# Fitting a minibinder to a loop-and-helix surface of L-asparaginase

The site on the probable L-asparaginase (ansA) of Deinococcus radiodurans posed a problem of mixed chemistry. Prolines and other nonpolar residues lay among charged side chains and loop backbone, so a binder had to fit an uneven surface while compensating any polar groups it cut off from water. All structures and outcomes here were computed, and none was measured.

Target sequence: MPASLPRLALIHTGGTIASRPSPDGRGLTPQTPPALPGLEGVQVSEHQPFNLPSPHVTPAHMQQLAHLIEQLAGGHDAVVVTHGTDTLEETAFFLHLCLPAGLPVVLTGSMRHAEEVSWDGPGNLLDAAQVALCPQTAGRGPLVVFGGDIFDARTVTKVHTSAVDAFGGYPGPIGRIDRTAAGPQVHYFARPEPRPTFRPVTLERRVEILYAYAGWQGEGYAGALERADGLVIAALGTGNLPPELLPLIAATDKPVVLATRTHAGPILPVYGYAGGGATLVEAGAIPASFLNAHKARLLLLVLLNLGASREDIRRVFTQGVF

Starting minibinder, 80 residues: SKVTIELRVDSPEEARKILWEIYLLAWKYGAEVEFYIRNGKVTFTIEVNDPEEAERIAEEIKKLAEELGLKVEVEVREKE

Co-folded model of the target and the binder:
């Protein structure tokens, strides 16, 4: 006899995919999660640790979700998570950092709700389930599936506020799922990468983000630094800041991570003027590699809660060990 | 021929004190780290393919725990 049917855990967390227009016309309200369409020969268990619009999701919720997934791992072959799209990429990255790569975990959501013509929930959900159960998915860690594209959790980001094709990132998808007469076909363009799993016990540390702009002289920096155990700055271009930030960064031993406010590309600390990225790194700032500010915040948060020193935090970010 | 190093720590709070060093050590040897919590105790498992590396890792873990003032149990065993 062949092995028992594949077992898929479907975890709902909220978002437009689980919302409907209210009967009184006041906008979208949380509702019963969508049913998984057309998936034959699979045992599905359903779970709902919380039901939140994604702007209400916190790292504590992400850790709660990670713990649930670990509890389910022994009884399931794959996990699909439905999630609101505004913070989906942050949850995906947190799970990437904090879950072992062996159990397939695929996150998805929708840009449209169930009462819209051509709503994208069922297609995204079915695609996610089929990707999660694909043998080639094993070992890749958490993935985001949206619009038939398969994205790496480290690089995926929402690049449009309202388009159905809202997810992208640099360098782009790592695979695709397409439906054919012979069934779904999943193709990956890259091999799985080994990486560590970080498992903070608590998330009590605090990381704040500051956003650089033309004419910024460091307003808010001192207060943020006082409140936080580390900072992320969404810096200009390849990691440059106004000159006023250079002495401020030099004066602290708390980690200050440079991400970019630019849509894509790594931090490249090559400019030598006051506040140029080379001077900031020399003063102790940590380049975020290719992570955007909110993903750099999550990595920094995890590392601080593991008790990592500033030097070790620099090593993780600069060596790309994540 | 996988070899597993198990590290047991009495509480999540104590585990946090050594967690980062365990990840650094595993990364140095290209090893995977997992952990679970049962009855309030934390168990880390580290898998390697080389028994000599496993013994070196176990020895480094004991040294780290001593330096950090932590009471830990370390065991090396073969995985089926």
């Amino acid at each position: 006899m062949p092995a028992s049917l594949p077992r898929l855990a479907l975890i709902h967390t909220g978002g437009t995919i689980a919302s409907r227009p209210s009967p009184d016309g006041r906008g979208l309200t949380p509702q019963t999660p969508p049913a998984l369409p057309g998936l034959e020969g699979v045992q599905v268990s359903e779970h709902q640790p919380f039901n939140l619009p994604s702007p209400h999701v916190t790292p504590a919720h992400m850790q709660q979700l990670a713990h649930l997934i670990e509890q389910l791992a022994g009884g399931h072959d794959a996990v699909v998570v439905t999630h609101g799209t505004d913070t989906l990429e942050e949850t995906a990255f947190f799970l990437h950092l904090c879950l072992p790569a062996g159990l397939p975990v695929v996150l998805t959501g929708s840009m449209r709700h169930a009462e819209e013509v051509s709503w994208d929930g069922p297609g995204n959900l079915l695609d996610a389930a089929q990707v999660a159960l694909c043998p080639q998915t094993a070992g890749r860690g958490p993935l985001v599936v949206f619009g038939g594209d398969i994205f790496d959790a480290r690089t995926v980001t929402k690049v449009h506020t309202s388009a159905v094709d809202a997810f992208g990132g640099y360098p782009g998808p790592i695979g695709r799922i397409d439906r054919t007469a012979a069934g779904p076909q999943v193709h990956y363009f890259a091999r799985p990468e080994p990486r560590p799993t970080f498992r903070p016990v608590t998330l009590e540390r605090r990381v704040e983000i500051l956003y650089a702009y033309a004419g910024w002289q460091g307003e808010g920096y001192a207060g943020a630094l006082e409140r936080a155990d580390g900072l992320v700055i969404a810096a200009l271009g390849t990691g440059n800041l106004p000159p006023e930030l250079l002495p401020l960064i030099a004066a602290t031993d708390k980690p200050v991570v440079l991400a970019t406010r630019t849509h894509a590309g790594p931090i490249l600390p090559v400019y030598g003027y006051a506040g140029g990225g080379a001077t900031l790194v020399e003063a102790g700032a940590i380049p975020a590699s290719f992570l955007n500010a909110h993903k750099a915040r999550l990595l920094l948060l995890v590392l601080l809660n593991l008790g990592a020193s500033r030097e070790d935090i620099r090593r993780v970010f600069t060596q790309g060990v994540f | 021929s996988k070899v597993t190093i198990e590290l047991r720590v009495d509480s999540p709070e104590e585990a946090r004190k050594i967690l980062w060093e365990i990840y650094l050590l595993a990364w140095k040897y290209g090893a995977e780290v997992e952990f679970y919590i049962r009855n309030g105790k934390v168990t880390f498992t580290i898998e390697v393919n080389d028994p000599e590396e496993a013994e070196r890792i176990a020895e480094e873990i004991k040294k780290l725990a001593e330096e950090l003032g932590l009471k830990v149990e370390v065991e090396v065993r073969e995985k089926e």

The starting binder could not be placed on the target with confidence. It served as the first working design, the best so far, on which substitutions were tried.

## The binder's first helix

The first design changed Leu19 to Trp and Trp20 to Phe in the first helix, and Val33 to Ser in the second strand. Predicted affinity was neither raised nor lowered. Neither version had a dependable pose, leaving no contacts to compare, and the starting sequence was retained.

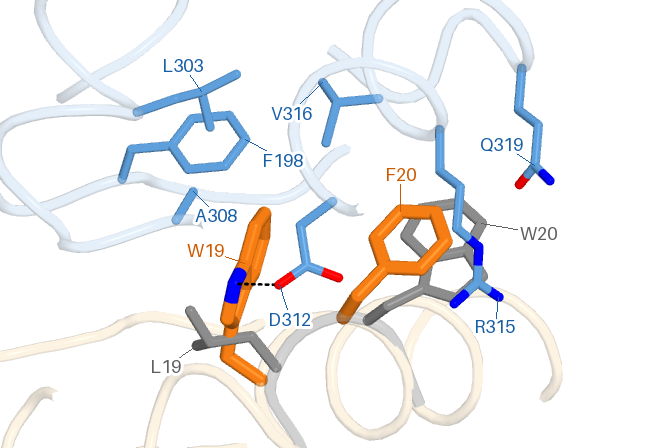
Trp20 to Phe and Leu19 to Trp near target Phe198, Leu303 and Asp312, with the old binder laid onto the new pose, old side chains gray, new ones orange and target residues blue. Throughout, dashed lines are the polar contacts of just the one model drawn; the text counts only contacts that most of the models share.

The next design changed Tyr23 to Ile, Leu24 to Phe and Trp27 to Tyr, all in the first helix. The effect on predicted affinity was strongly beneficial. A defined pose emerged, with binder Ile23 against target Pro196 and binder Phe24 against target Arg315, Val316 and Val321. Binder Tyr27 also rested on Val321 and hydrogen-bonded to the backbone of target Gln319.

These positions shared a helical face, and together they probably formed a ridge suited to the target's proline, valines and the hydrocarbon part of its arginine. No single substitution could take the credit. All three entered the working design.

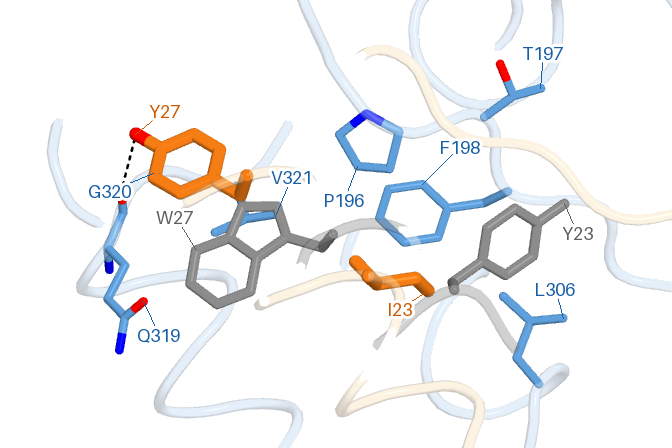
Tyr23 to Ile and Trp27 to Tyr, shown with target Pro196, Phe198, Gln319 and Val321.

## The second strand and the adjoining helix

My read on Lys28 to Arg in the first helix, Glu32 to Tyr in the second strand and Thr45 to Arg in the third was a large loss in predicted affinity. The binder no longer had a reliable placement. Of the three original residues, only Glu32 had touched the target steadily, at Pro194. A bulky ring may have fitted poorly there, although the two new arginines could also have contributed. The working design stayed as it was.

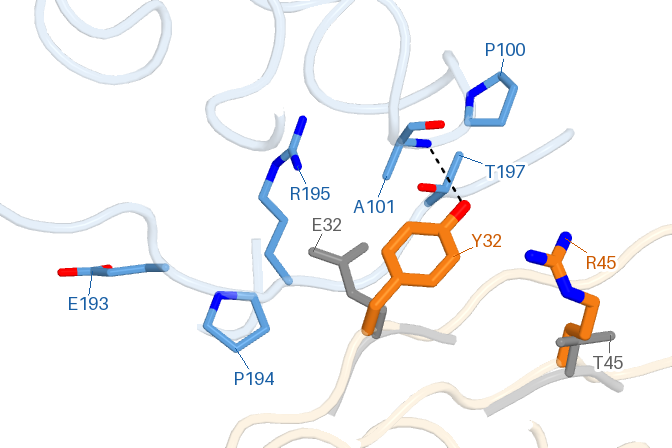
Glu32 to Tyr and Thr45 to Arg, shown with target Pro100, Pro194 and Arg195.

Next came Ala31 to Val and Lys71 to Glu, both in binder loops. Relative to the working design, predicted affinity was lowered. Position 31 only grazed target Pro194 with either side chain, and position 71 made no lasting contact.

Elsewhere, binder Glu32 lost its packing on Pro194, while binder Trp20 gained a hydrogen bond to target Asp312. Binder Glu34 came against target Thr197 but also approached the like charge of target Glu70. That repulsion and the lost packing may have outweighed the gains. Both substitutions were dropped.

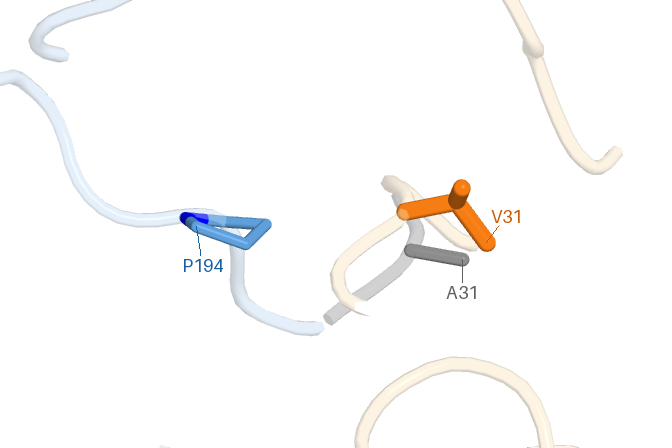
Ala31 to Val beside target Pro194.

For Leu19 to Phe in the first helix with Phe35 to Ile in the second strand, the expected effect on affinity was strongly detrimental. No trustworthy pose remained. Binder Leu19 had made no steady target contact, and Phe35 had only brushed target Thr197, Arg199 and Leu306, so the contacts did little to explain a loss this large. Disturbed packing within the binder was one possibility. Neither change was kept.

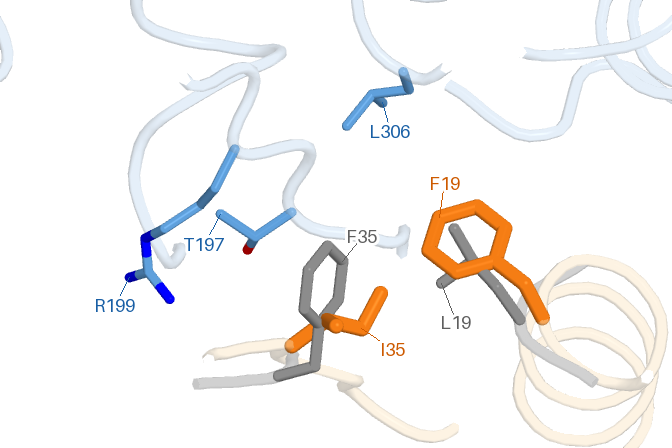
Phe35 to Ile and Leu19 to Phe, shown with target Thr197, Arg199 and Leu306.

I read the helix substitutions Ile23 to Leu, Phe24 to Tyr and Tyr27 to Trp as a large loss in modelled affinity. The pose became uncertain, and with it the contacts to target Pro196, Arg315, Val316, Gln319 and Val321. Each change was chemically modest: leucine moved a branch, tyrosine added a hydroxyl and tryptophan enlarged a ring. Their joint cost suggested a closely fitted face, without showing which change was responsible. The set was discarded.

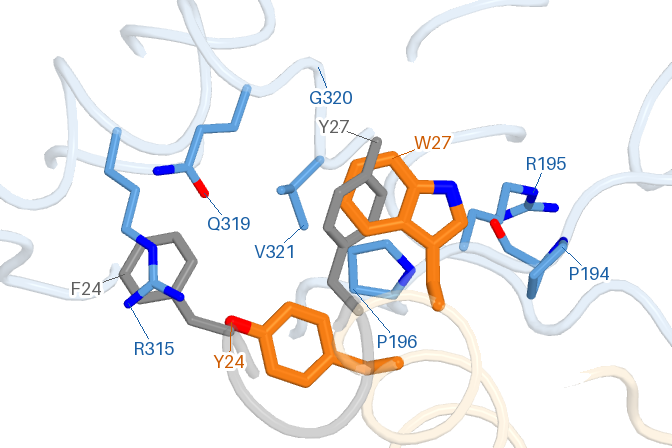
Tyr27 to Trp and Phe24 to Tyr, shown with target Pro196, Arg315, Gln319 and Val321.

Another design combined Ala15 to Leu in the first helix, Phe35 to Leu in the second strand and Val42 to Ile in the third. Predicted affinity fell far below that of the working design, and the binder could no longer be positioned reliably. Only Phe35 had reached the target, and lightly.

Both aliphatic replacements at position 35 had now accompanied a lost pose, hinting at a preference for a ring. However, the extra bulk at positions 15 and 42 might instead have strained the binder's fold. None of the three was carried forward.

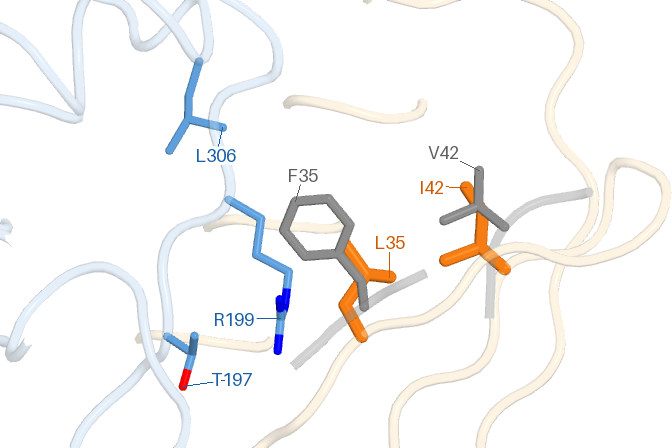
Phe35 to Leu and Val42 to Ile, shown with target Thr197, Arg199 and Leu306.

The computed effect on affinity of Tyr27 to Trp in the first helix, Phe35 to Trp in the second strand and Glu47 to Arg in the third was beneficial. Binder Trp27 gave up the tyrosine's hydrogen bond to target Gln319 but covered Pro196 and Gly320 as well as Val321. Where Phe35 had made glancing contact, binder Trp35 settled against target Thr197, Phe198 and Leu306 and formed a backbone hydrogen bond to Arg199. Position 47 had no steady contact before or after.

The broader indole rings probably buried more nonpolar surface, though their contributions were not separated. Trp27 had also appeared in poorly placed designs, so its value seemed to depend on its neighbours. All three substitutions joined the working design.

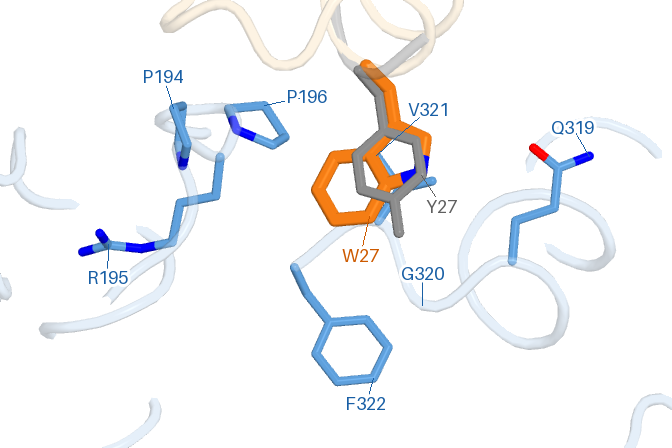
Tyr27 to Trp, shown with target Pro196, Gln319, Gly320 and Val321.

## The sheet and its surroundings

My read on Glu6 to Thr, in the first strand, was probably no real difference in predicted affinity. Neither side chain engaged the target. Binder Trp27 exchanged contact with target Pro196 and Gly320 for Gln319, and binder Tyr36 lost a hydrogen bond to target Arg199, apparently at little net cost. Glu6 was retained.

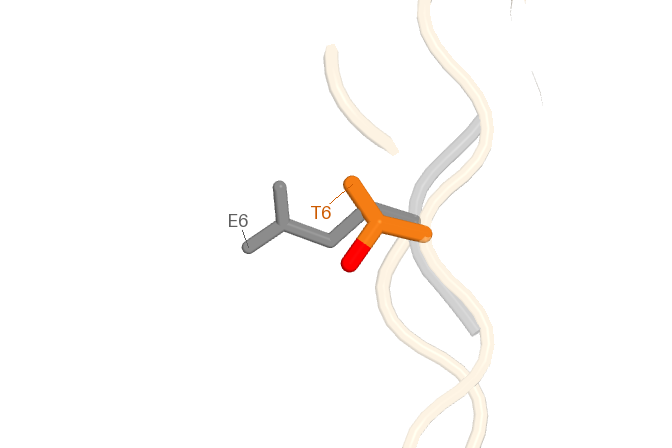
Glu6 to Thr, with no target residue close enough to draw.

With Trp35 to Phe in the second strand and Thr45 to Trp in the third, predicted affinity was slightly lowered. Binder Phe35 kept the backbone hydrogen bond and lay against target Arg199 and Leu306, but lacked the tryptophan's packing on Thr197 and Phe198. Binder Glu34 gained contact with target Pro100, while Trp45 found no steady partner. The smaller ring plausibly explained the small decline, although the paired change left this uncertain. The working design kept Trp35 and Thr45.

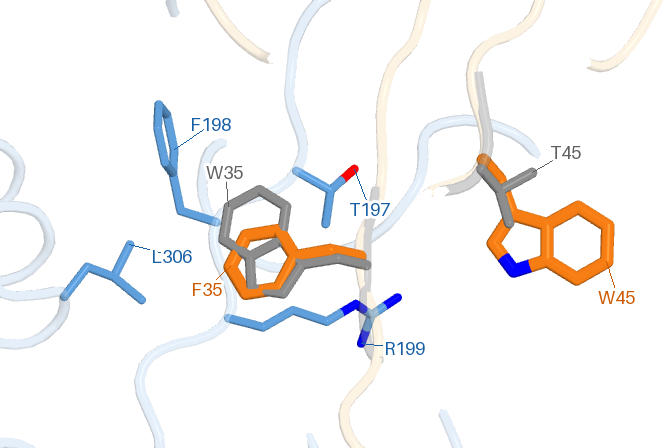
Trp35 to Phe and Thr45 to Trp, shown with target Thr197, Phe198, Arg199 and Leu306.

For Arg8 to Lys in the first strand with Lys71 to Glu in a loop, essentially no effect on affinity was expected. Neither position contacted the target steadily. The salt bridge from binder Glu21 to target Arg315 disappeared, as did binder Tyr36's hydrogen bond to target Arg199 and binder Trp35's packing on target Leu306.

Those contacts therefore seemed dispensable in this setting. The result also pointed tentatively to Val31 as the source of the earlier loss involving Glu71. Neither substitution was adopted.

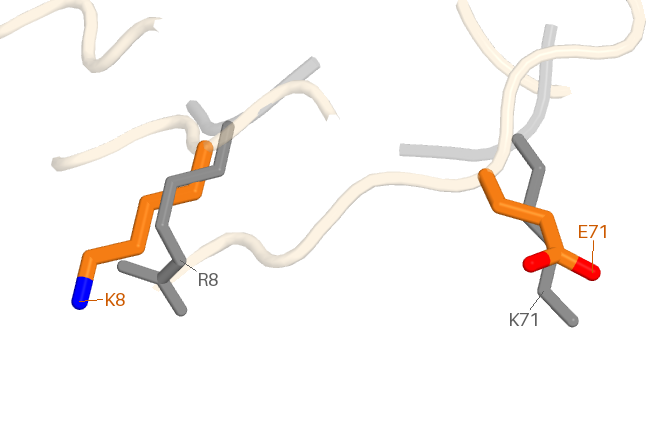
Arg8 to Lys and Lys71 to Glu, with no target residue near enough to show.

I read Glu34 to Met, alone in the second strand, as a gain in predicted affinity. The glutamate had formed a salt bridge with target Arg199, whereas methionine lay against target Pro100. Binder Glu21 and Tyr36 again lost their polar links, and binder Trp35 lost contact with target Thr197.

Exposed salt bridges compete with water and often contribute little, so covering a proline with a flexible nonpolar chain was probably the better trade. Met34 entered the working design.

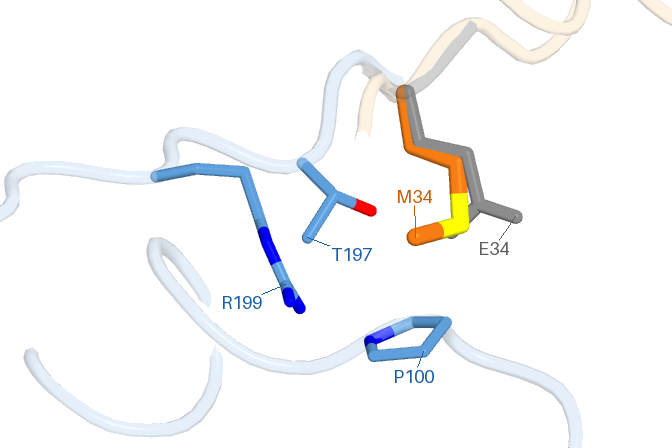
Glu34 to Met, shown with target Pro100, Thr197 and Arg199.

## The helix face opposite target Asp312

Next was Trp20 to Val in the first helix. Relative to the working design, predicted affinity was sharply lowered. Binder Trp20 had spanned target Phe198, Leu303, Leu306, Ala308 and Asp312, and with valine no dependable pose remained. Valine was nonpolar but probably too short to fill that space, and its branched shape was less suited to a helix. Trp20 stayed.

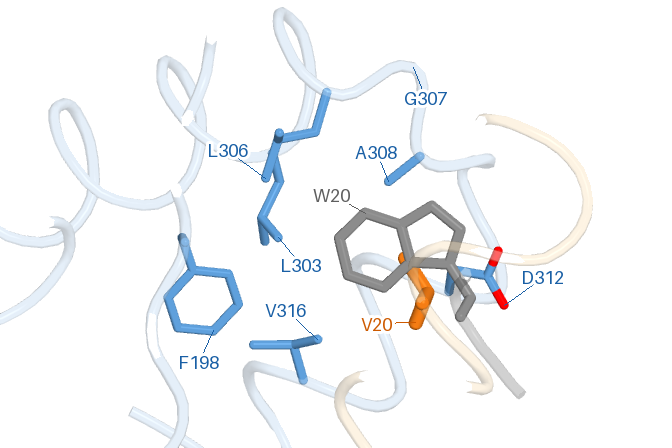
Trp20 to Val, shown with target Phe198, Leu303, Leu306, Ala308 and Asp312.

The modelled effect on affinity of Phe24 to Gln, one turn along the helix, was strongly detrimental. The binder's ring had rested on target Asp312, Arg315, Val316 and Val321, and its replacement left the pose unresolved. Although glutamine could in principle hydrogen-bond to the charged pair, the result suggested that covering the valines and the nearby hydrocarbon stems mattered more. Phe24 was retained.

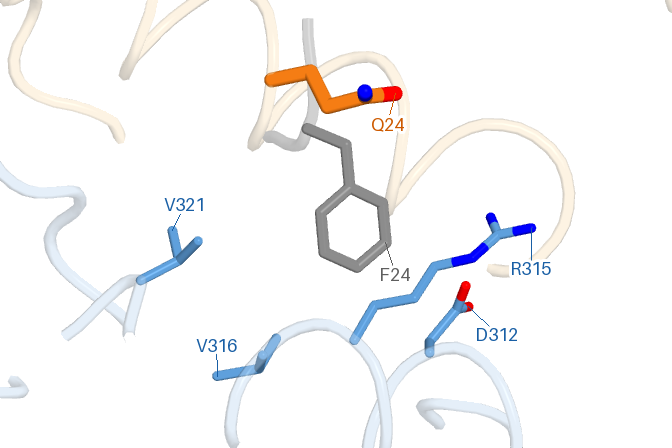
Phe24 to Gln, shown with target Asp312, Arg315, Val316 and Val321.

## The whole interface

The best design overall was the one that introduced Met34: SKVTIELRVDSPEEARKILWEIIFLAWKYGAEVMWYIRNGKVTFTIRVNDPEEAERIAEEIKKLAEELGLKVEVEVREKE

It differed from the start by Tyr23 to Ile, Leu24 to Phe, Glu34 to Met, Phe35 to Trp and Glu47 to Arg, with position 27 back at tryptophan. Its predicted binding was far better than the start's, although the modelled interface carried only moderate confidence.

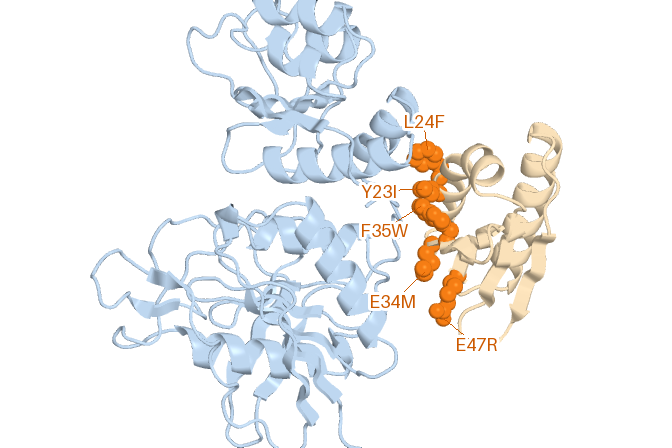
The final complex, with the target pale blue, the binder pale orange and side chains that differ from the start as orange spheres.

The predictions favored a broad, largely aromatic face on the binder's first helix. The clearest evidence supported Trp20 against target Phe198, Leu303 and Leu306, and Phe24 against target Val316 and Val321. Binder Ile23 and Trp27 extended this face over target Pro196, though they were tested only in combinations.

On the second strand, the predictions favored flexible, nonpolar Met34 at target Pro100 and, less certainly, a large ring at position 35 beside target Phe198 and Leu306. Binder Glu32 rested on target Pro194, while the backbones of binder Val33 and Trp35 hydrogen-bonded to target Thr197 and Arg199, respectively.

The changes to avoid were a small side chain at position 20 and a polar one at 24, with weaker evidence against aliphatic residues at 35 and added bulk at 31 or 32. Overall, the predictions favored well-fitted nonpolar packing over preserving every salt bridge.